A minibinder against the bS18-alanine N-acetyltransferase of Neisseriaceae

The starting design was a 64-residue minibinder that rested two helices against its target, the [ribosomal protein bS18]-alanine N-acetyltransferase from Neisseriaceae. All structures and binding changes described here came from computer prediction, and none was measured.

Target sequence: MKTNRLAQPNDLADLQRIDTQSNPSAWTAAHFEAACTSPHDTVLVLQQQQHIVAFIVWQTVCDEMELHLIATDTAYRQQGCASALIEHMLHVAHQQNIARIFLEVRQSNHAAQQLYAKHGFVHIATRKNYYSNGENAWIMERLC

Starting design: SEVYKTAIMRDLDLLDKAKRKIEDALNSGERSEEEKARSIRQALNFMAKVIGMIKESYRKLIAS

Predicted structure:
């Protein structure tokens, strides 16, 4: 059974390990630690049998949220981990009267785009040459 | 010390986001004046909190 909880200082190494598995722009330990201590950031982990298997990071700005990072341990992919974390973020957004949630996703990352679309995110803009390799970003939005 | 520098940079980015919310409210043709005022006040209050956080992070940076 998988359960979610807020990240703790002991989790930083696992967050970095999971992030570097699939994120070309992986966050540093300093980024994770800053997010874990900021009242405007939420770092939520999904845990199974004392192992962190996935995590999500979002930031709240007034009545808006931004999804900054979501990653699933490659050993646990295709088990609904990312969807469970997104559903929790959406539940929190509802409780906090958030008006909309934004995110940026690589134009080539079709799996993530489909995941976000299933959760009500809509492509609203494309930022050209957004990533360091010159790749475009899709800006996606979910109205709450 | 890297964590405090990172926190400051993220908080400066938060101020930019709040500024854009104010600009959007000022330029909205579809919102009532009451809705614009509420959004702007909310963003200003948010900015005040973030400025306090930047000061706190800076104190910790120079103390470390």

Binder helix 1 began against a target helix, with Val3 and Thr6 covering target Ala30, His31, Glu33 and Ala34. It continued across the target's strands and loops through Arg10, Leu14, Lys17 and Lys21. On helix 2, Gln42, Phe46 and Met53 lay against target Pro39, His40, Val61 and Cys62. Each step was made from, and compared with, the best design so far, called the working design.

Step 1. Lys17Arg changed a helix 1 lysine that formed a salt bridge with target Glu66, hydrogen-bonded to Gln59 and lay against Val61. The variant was a poorer predicted binder and was dropped. Arginine kept all these contacts, but binder Gln42 lost touch with target Cys62. The bulkier guanidinium group may have shifted the helices a little, though the contacts offered no firm explanation.

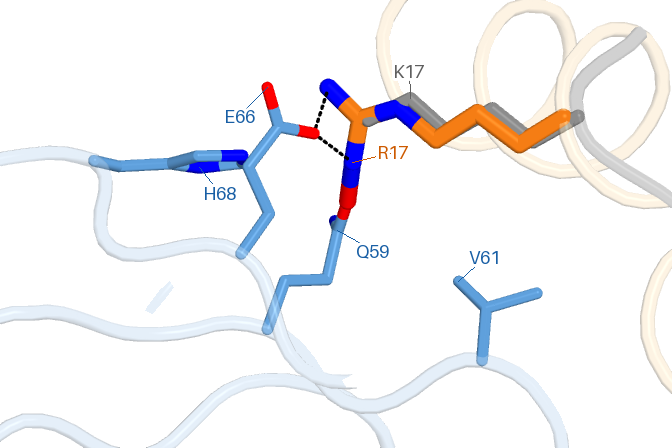
Lys17Arg with target Gln59, Val61, Glu66 and His68; in close-ups the old side chain is gray, the new one orange and the target's residues blue. In every panel, a dashed line is a polar contact in that particular model; only those that persist from model to model count as bonds in the text.

Step 2. Glu2Gln removed a charge at the start of helix 1, where the glutamate only grazed target Ala30. Predicted binding was essentially unchanged, and the mutation was not kept. Glutamine settled against Ala30, while binder Arg10 lost its hydrogen bond to target His68. The charge at this edge position seemed to matter little.

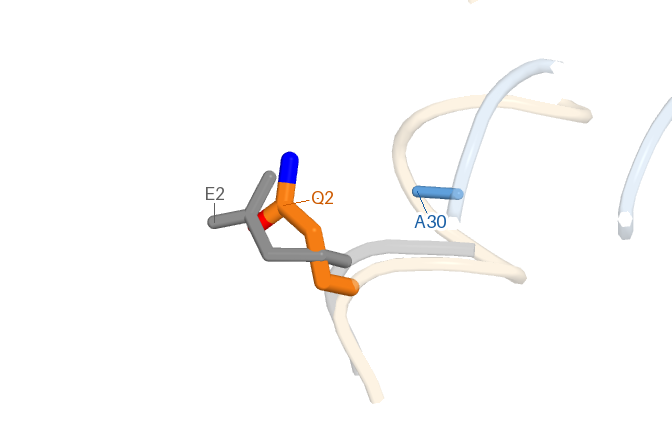
Glu2Gln beside target Ala30.

Step 3. Lys17Leu put a hydrophobic side chain in place of the lysine that bonded to target Gln59 and Glu66. This gave a far poorer predicted binder, and it was discarded. The model could not place it reliably on the target. Leucine might still cover Val61, but it can form neither the salt bridge nor the hydrogen bond, which probably left those polar target groups without a partner.

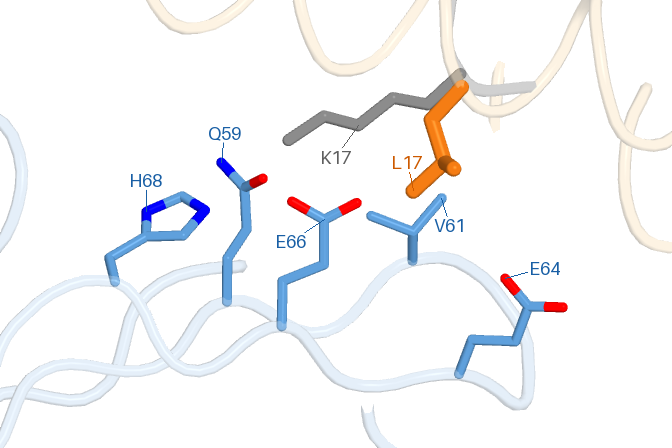
Lys17Leu laid onto the earlier design's pose, with target Gln59, Val61, Glu64, Glu66 and His68.

Step 4. Met53Leu altered the helix 2 residue that lay against Pro39 and His40 in a target loop. The result was a better predicted binder, which became the working design. Leucine retained only the Pro39 contact, and binder Arg10 lost its hydrogen bond to target His68, so the contacts did not account for the gain. Leucine is less flexible than methionine and may have cost less to hold in place.

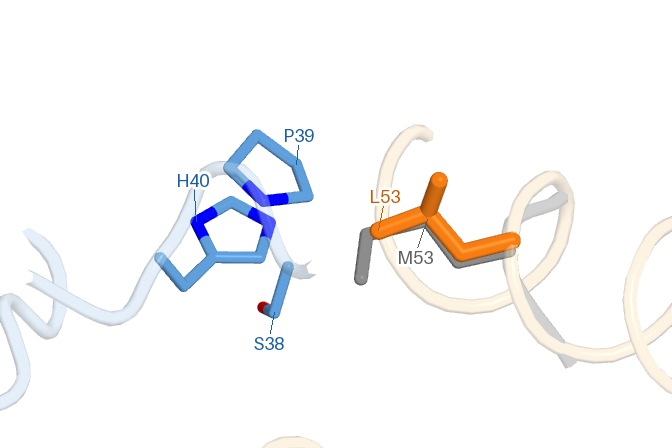
Met53Leu with target Ser38, Pro39 and His40.

Step 5. Leu14Ile moved the branch point of a side chain in the middle of helix 1 that rested on target His40 and Gln59. It made a poorer predicted binder, so Leu14 stayed. Isoleucine kept both contacts and added Val61. Binder Arg10 regained its bond to target His68, while Gln42 came away from target Cys62. Branching next to the backbone suits a helix less well, which may have outweighed the added contacts.

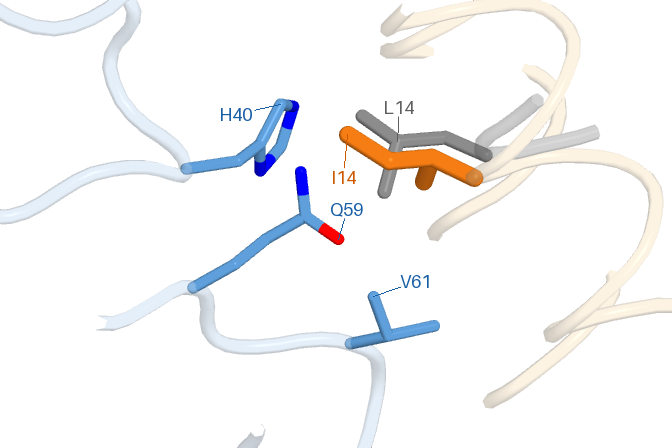
Leu14Ile with target His40, Gln59 and Val61.

Step 6. Leu14Ile + Ala18Leu + Gln42Glu changed both helices. Leu14 had rested on target His40 and Gln59, Ala18 had no lasting contact, and Gln42 touched Cys62. The combination was neither a better nor a poorer predicted binder and was not adopted. Ile14 and Leu18 both reached target Val61, Glu42 only brushed Cys62, and binder Val50 and Leu53 met His40. Lys17 no longer lay flat against target Val61 and Glu66. Since Leu14Ile alone had been harmful, the other mutations apparently offset it, perhaps through the added hydrophobic cover of Val61.

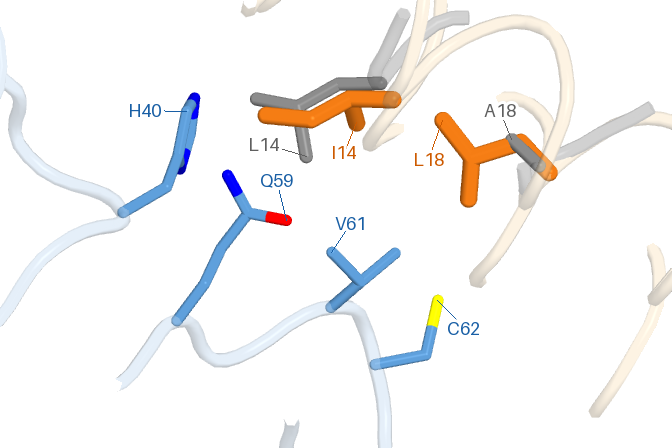
Leu14Ile and Ala18Leu with target His40, Gln59, Val61 and Cys62.

Step 7. Phe46Met + Gly52Glu + Leu53Glu reworked helix 2. Phe46 had spanned target His40, Val61 and Cys62, Gly52 had no regular partner, and Leu53 touched Pro39. Predicted binding stayed about level, and the working design stood. Met46 covered the same residues as the ring had, and Glu52 remained off the target. Glu53 lay against Pro39 and His40 and hydrogen-bonded to the histidine, which binder Val50 now also touched. Together, these changes suggested that position 46 need not be aromatic, nor position 53 hydrophobic.

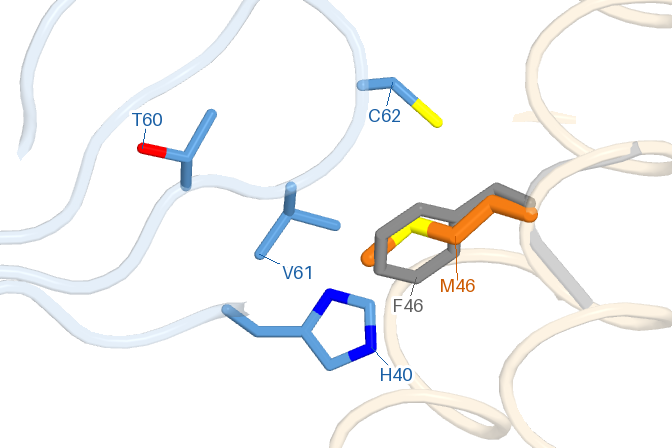
Phe46Met with target His40, Thr60, Val61 and Cys62.

Step 8. Arg10Glu reversed the charge of the helix 1 residue that formed a salt bridge with Asp41 on a target strand. A far poorer predicted binder resulted, and it was rejected. No dependable binding arrangement emerged. The likely cause was that an attraction to Asp41 had been exchanged for repulsion between carboxylates.

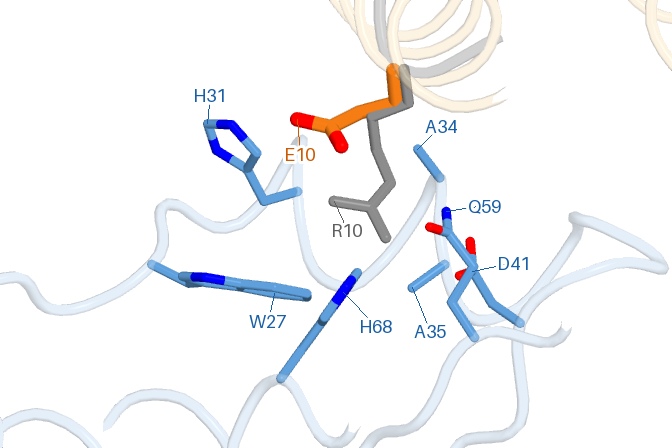
Arg10Glu laid onto the earlier design's pose, with nearby target residues including Trp27, Asp41, Gln59 and His68.

Step 9. Leu14Phe placed an aromatic ring where leucine met target His40 and Gln59. The variant was a much poorer predicted binder and went no further. Its position on the target was uncertain. The ring was probably too large for this space, and together with step 5 this pointed to a site sensitive to both size and shape.

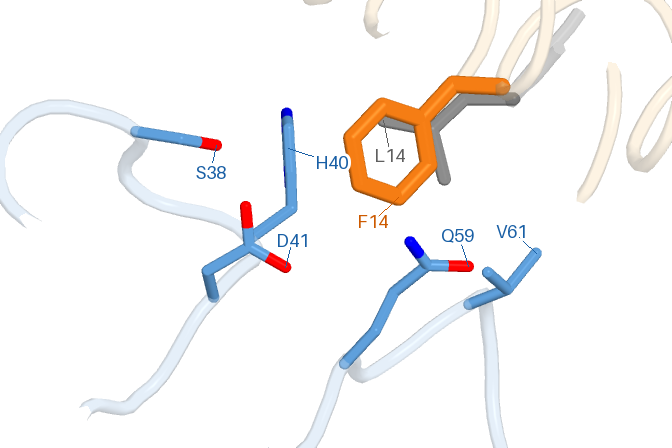
Leu14Phe with target Ser38, His40, Asp41, Gln59 and Val61.

Step 10. Lys21Glu changed the helix 1 lysine that touched target Cys62 and formed salt bridges with Asp63 and Glu64. This produced a far poorer predicted binder, so the lysine was retained. The model found no convincing complex. A glutamate here would face neighbouring acidic residues, presumably repelling the patch that lysine had attracted.

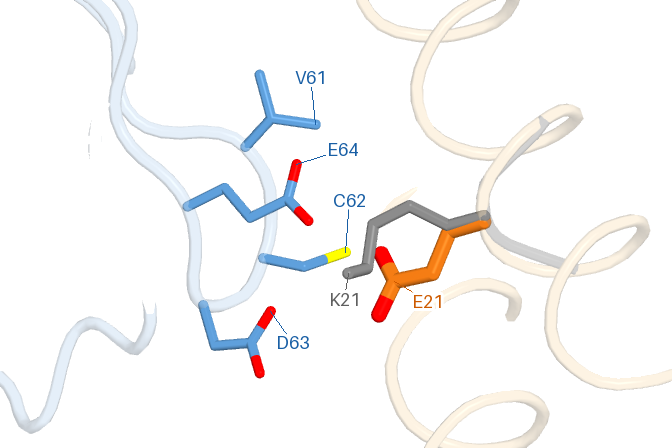
Lys21Glu laid onto the earlier design's pose, with target Val61, Cys62, Asp63 and Glu64.

Step 11. Ala43Lys lengthened a helix 2 residue that had only marginal contact with target Cys62. It was a far poorer predicted binder and was set aside. With no trustworthy placement, there were no new contacts to explain the loss. Although target Asp63 was nearby, there may have been too little room for a long, charged side chain.

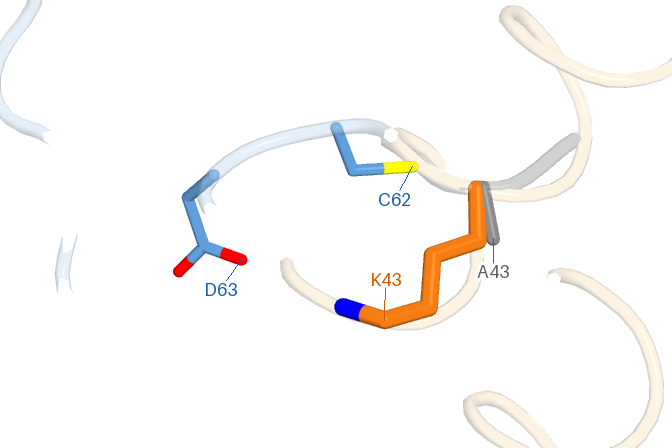
Ala43Lys with target Cys62 and Asp63.

Step 12. Arg10Tyr replaced the arginine paired with target Asp41 by a neutral aromatic residue. The change gave a much poorer predicted binder, and Arg10 stayed. The variant could not be docked with any certainty. Tyrosine offers bulk and a hydroxyl but no positive charge, suggesting that losing the salt bridge was costly even without the repulsion of step 8.

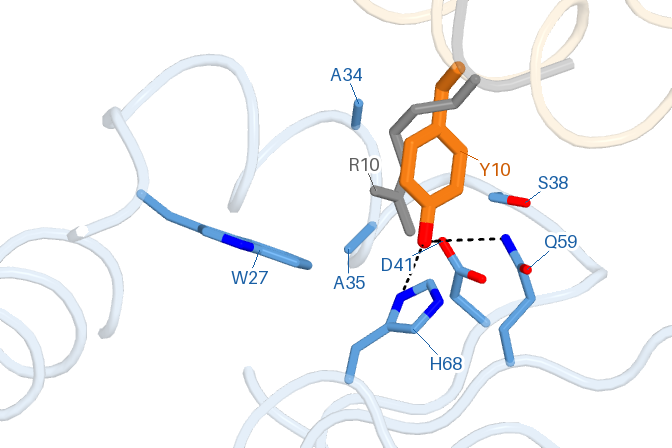
Arg10Tyr with nearby target residues including Trp27, Ala34, Asp41 and His68.

Step 13. Glu2Gln + Arg10Ile + Val50Ile combined the Asp41-bridging position with two peripheral ones, Glu2 skimming target Ala30 and Val50 skimming His40. The outcome was a far poorer predicted binder, which was not kept. Its binding geometry was unresolved. Arg10Ile was the likeliest cause, given steps 8 and 12 and the earlier neutrality of Glu2Gln, but Val50Ile was never tested alone.

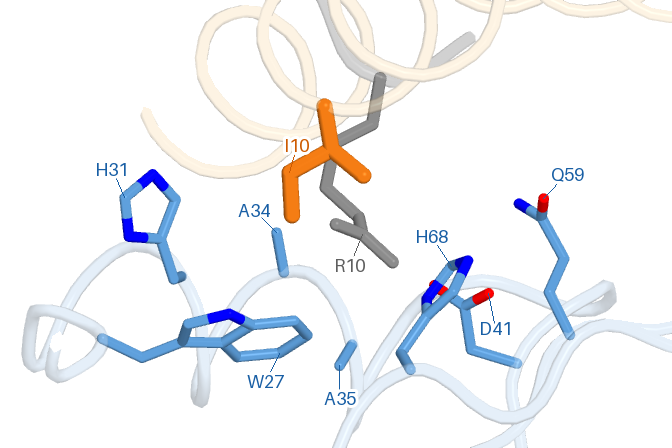
Arg10Ile with nearby target residues including Trp27, Ala34, Asp41 and His68.

Step 14. Leu14Ile + Ala18Leu + Leu53Glu changed the leucine on target His40 and Gln59, the alanine with no lasting contact, and the leucine on Pro39. As a predicted binder it was about equal to the working design, which remained in place. Ile14 and Leu18 reached target Val61, and Glu53 touched and hydrogen-bonded to His40. Binder Arg10 regained its bond to target His68, while Lys17 lost its snug fit against Val61 and Glu66. As in step 6, Leu18 may have compensated for Ile14 while taking over space that Lys17 had used.

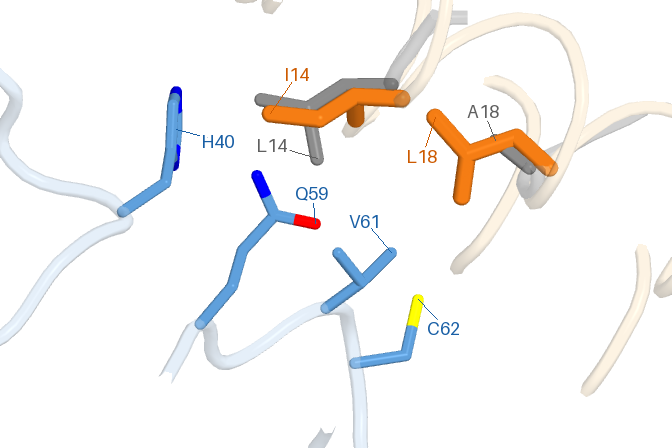
Leu14Ile and Ala18Leu with target His40, Gln59, Val61 and Cys62.

Step 15. Ala7Tyr enlarged a helix 1 residue that made only faint contact with Ala34 on the target helix. The variant proved a far poorer predicted binder and was dropped. Tyrosine lay against Ala34 and hydrogen-bonded to target Thr37, so its contacts did not explain the loss. The ring may have hindered the close approach of the two helices.

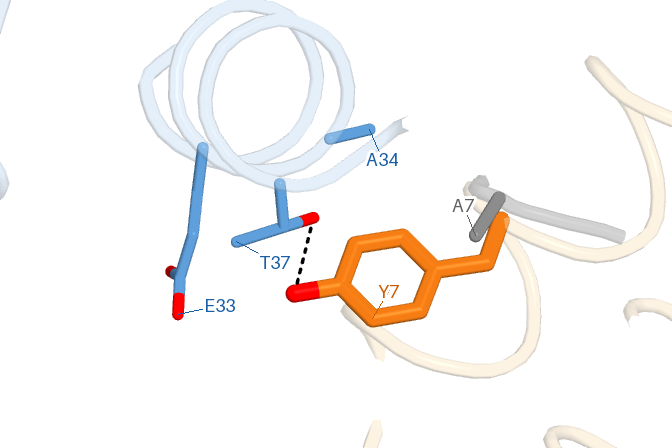
Ala7Tyr with target Glu33, Ala34 and Thr37.

Step 16. Leu14Phe + Lys17Ala + Val50Leu altered the leucine on target His40 and Gln59, the lysine bonded to Gln59 and Glu66, and the valine at the fringe of His40. Together they made a far poorer predicted binder, which was discarded. No well-defined complex was obtained. Leu14Phe had been damaging alone, and alanine cannot make the polar bonds of Lys17, so either could have sufficed. The effect of Val50Leu could not be separated.

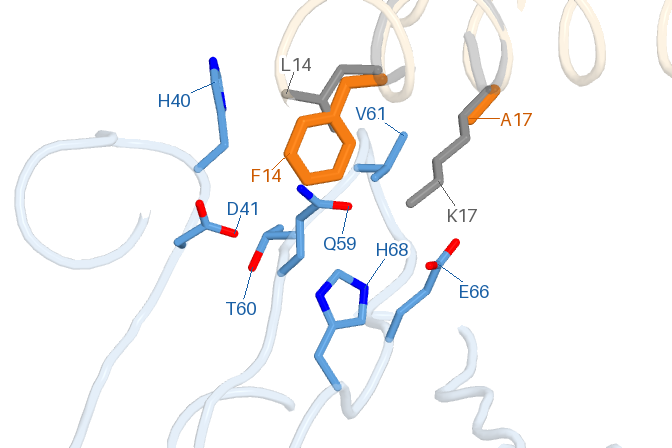
Leu14Phe and Lys17Ala laid onto the earlier design's pose, with target residues including His40, Gln59, Val61 and Glu66.

Step 17. Glu2Lys + Lys17Glu + Lys21Glu reversed three charges on helix 1. Glu2 had grazed target Ala30, Lys17 had paired with Glu66, and Lys21 with Asp63 and Glu64. This was a much poorer predicted binder and was not carried forward. The model could not settle on how it bound. Both new glutamates would face acidic target residues, so repulsion was the probable reason, consistent with Lys21Glu alone.

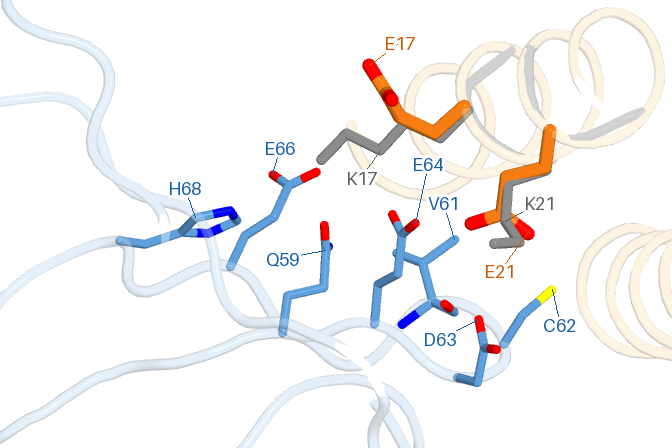
Lys17Glu and Lys21Glu laid onto the earlier design's pose, with target residues including Gln59, Asp63, Glu64 and Glu66.

Step 18. Thr6Val + Phe46Met + Leu53Glu changed the threonine against target Ala30 and His31, the phenylalanine across His40, Val61 and Cys62, and the leuc​ine on Pro39. The combination was a better predicted binder and became the working design. Val6 added a contact with target Ala34, while Met46 kept Val61 and Cys62 but left His40. Glu53 lay against Pro39 and His40 and hydrogen-bonded to the latter. Binder Val50 also met His40, and Arg10 regained its bond to target His68. Exchanging a hydroxyl for a methyl plausibly suited the small nonpolar patch of Ala30 and Ala34. However, the neutral step 7 differed by carrying Gly52Glu as well as lacking Thr6Val, so valine could not be credited alone.

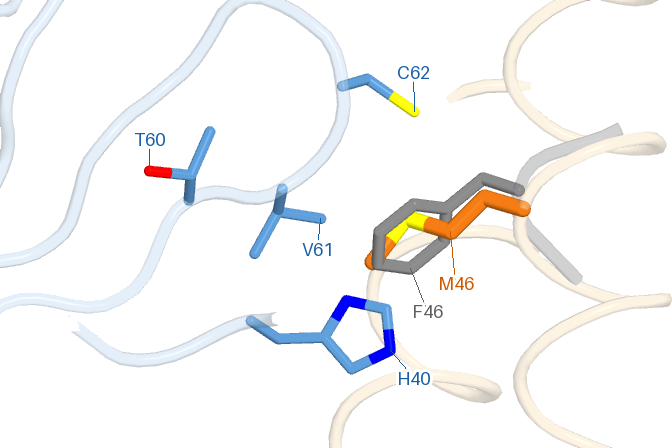
Phe46Met with target His40, Thr60, Val61 and Cys62.

The design from step 18 was the best overall. It differed from the start by Thr6Val + Phe46Met + Met53Glu, position 53 having passed through leucine. It was a far better predicted binder than the starting design, and its interface was modelled with confidence.

Final design: SEVYKVAIMRDLDLLDKAKRKIEDALNSGERSEEEKARSIRQALNMMAKVIGEIKESYRKLIAS

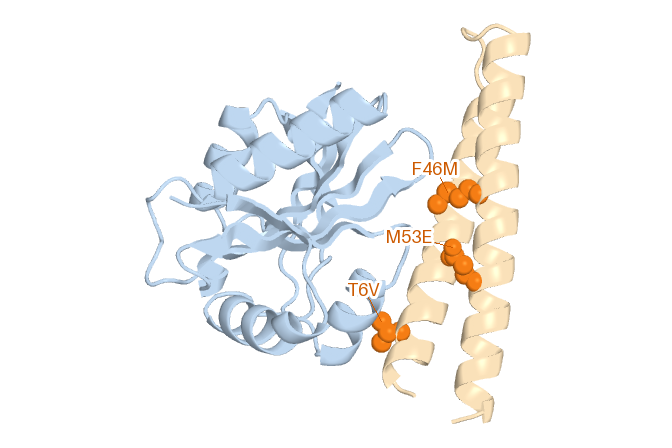
The whole final complex, with the target pale blue, the binder pale orange and the side chains that differ from the start as orange spheres.

For this target, the predictions favor a line of positive charges along binder helix 1: Arg10 for target Asp41, Lys17 for Glu66 and Gln59, and Lys21 for Asp63 and Glu64. Every variant that neutralized or reversed one of them was a far poorer predicted binder, and even arginine did less well than lysine at position 17. Between these charges, leucine is favored at position 14, against target His40 and Gln59.

Around that core, the predictions favor modest nonpolar side chains, with Val3 and Val6 on the target helix, methionine or phenylalanine at position 46 over target Val61 and Cys62, and Val50 beside His40. Position 53 accepts leucine against target Pro39, or a glutamate that hydrogen-bonds to His40. The support for Val6, Met46 and Glu53 comes only from combinations. The changes to avoid are acidic or uncharged residues at positions 10, 17 and 21, an aromatic ring at 14, and large side chains in place of Ala7 or Ala43.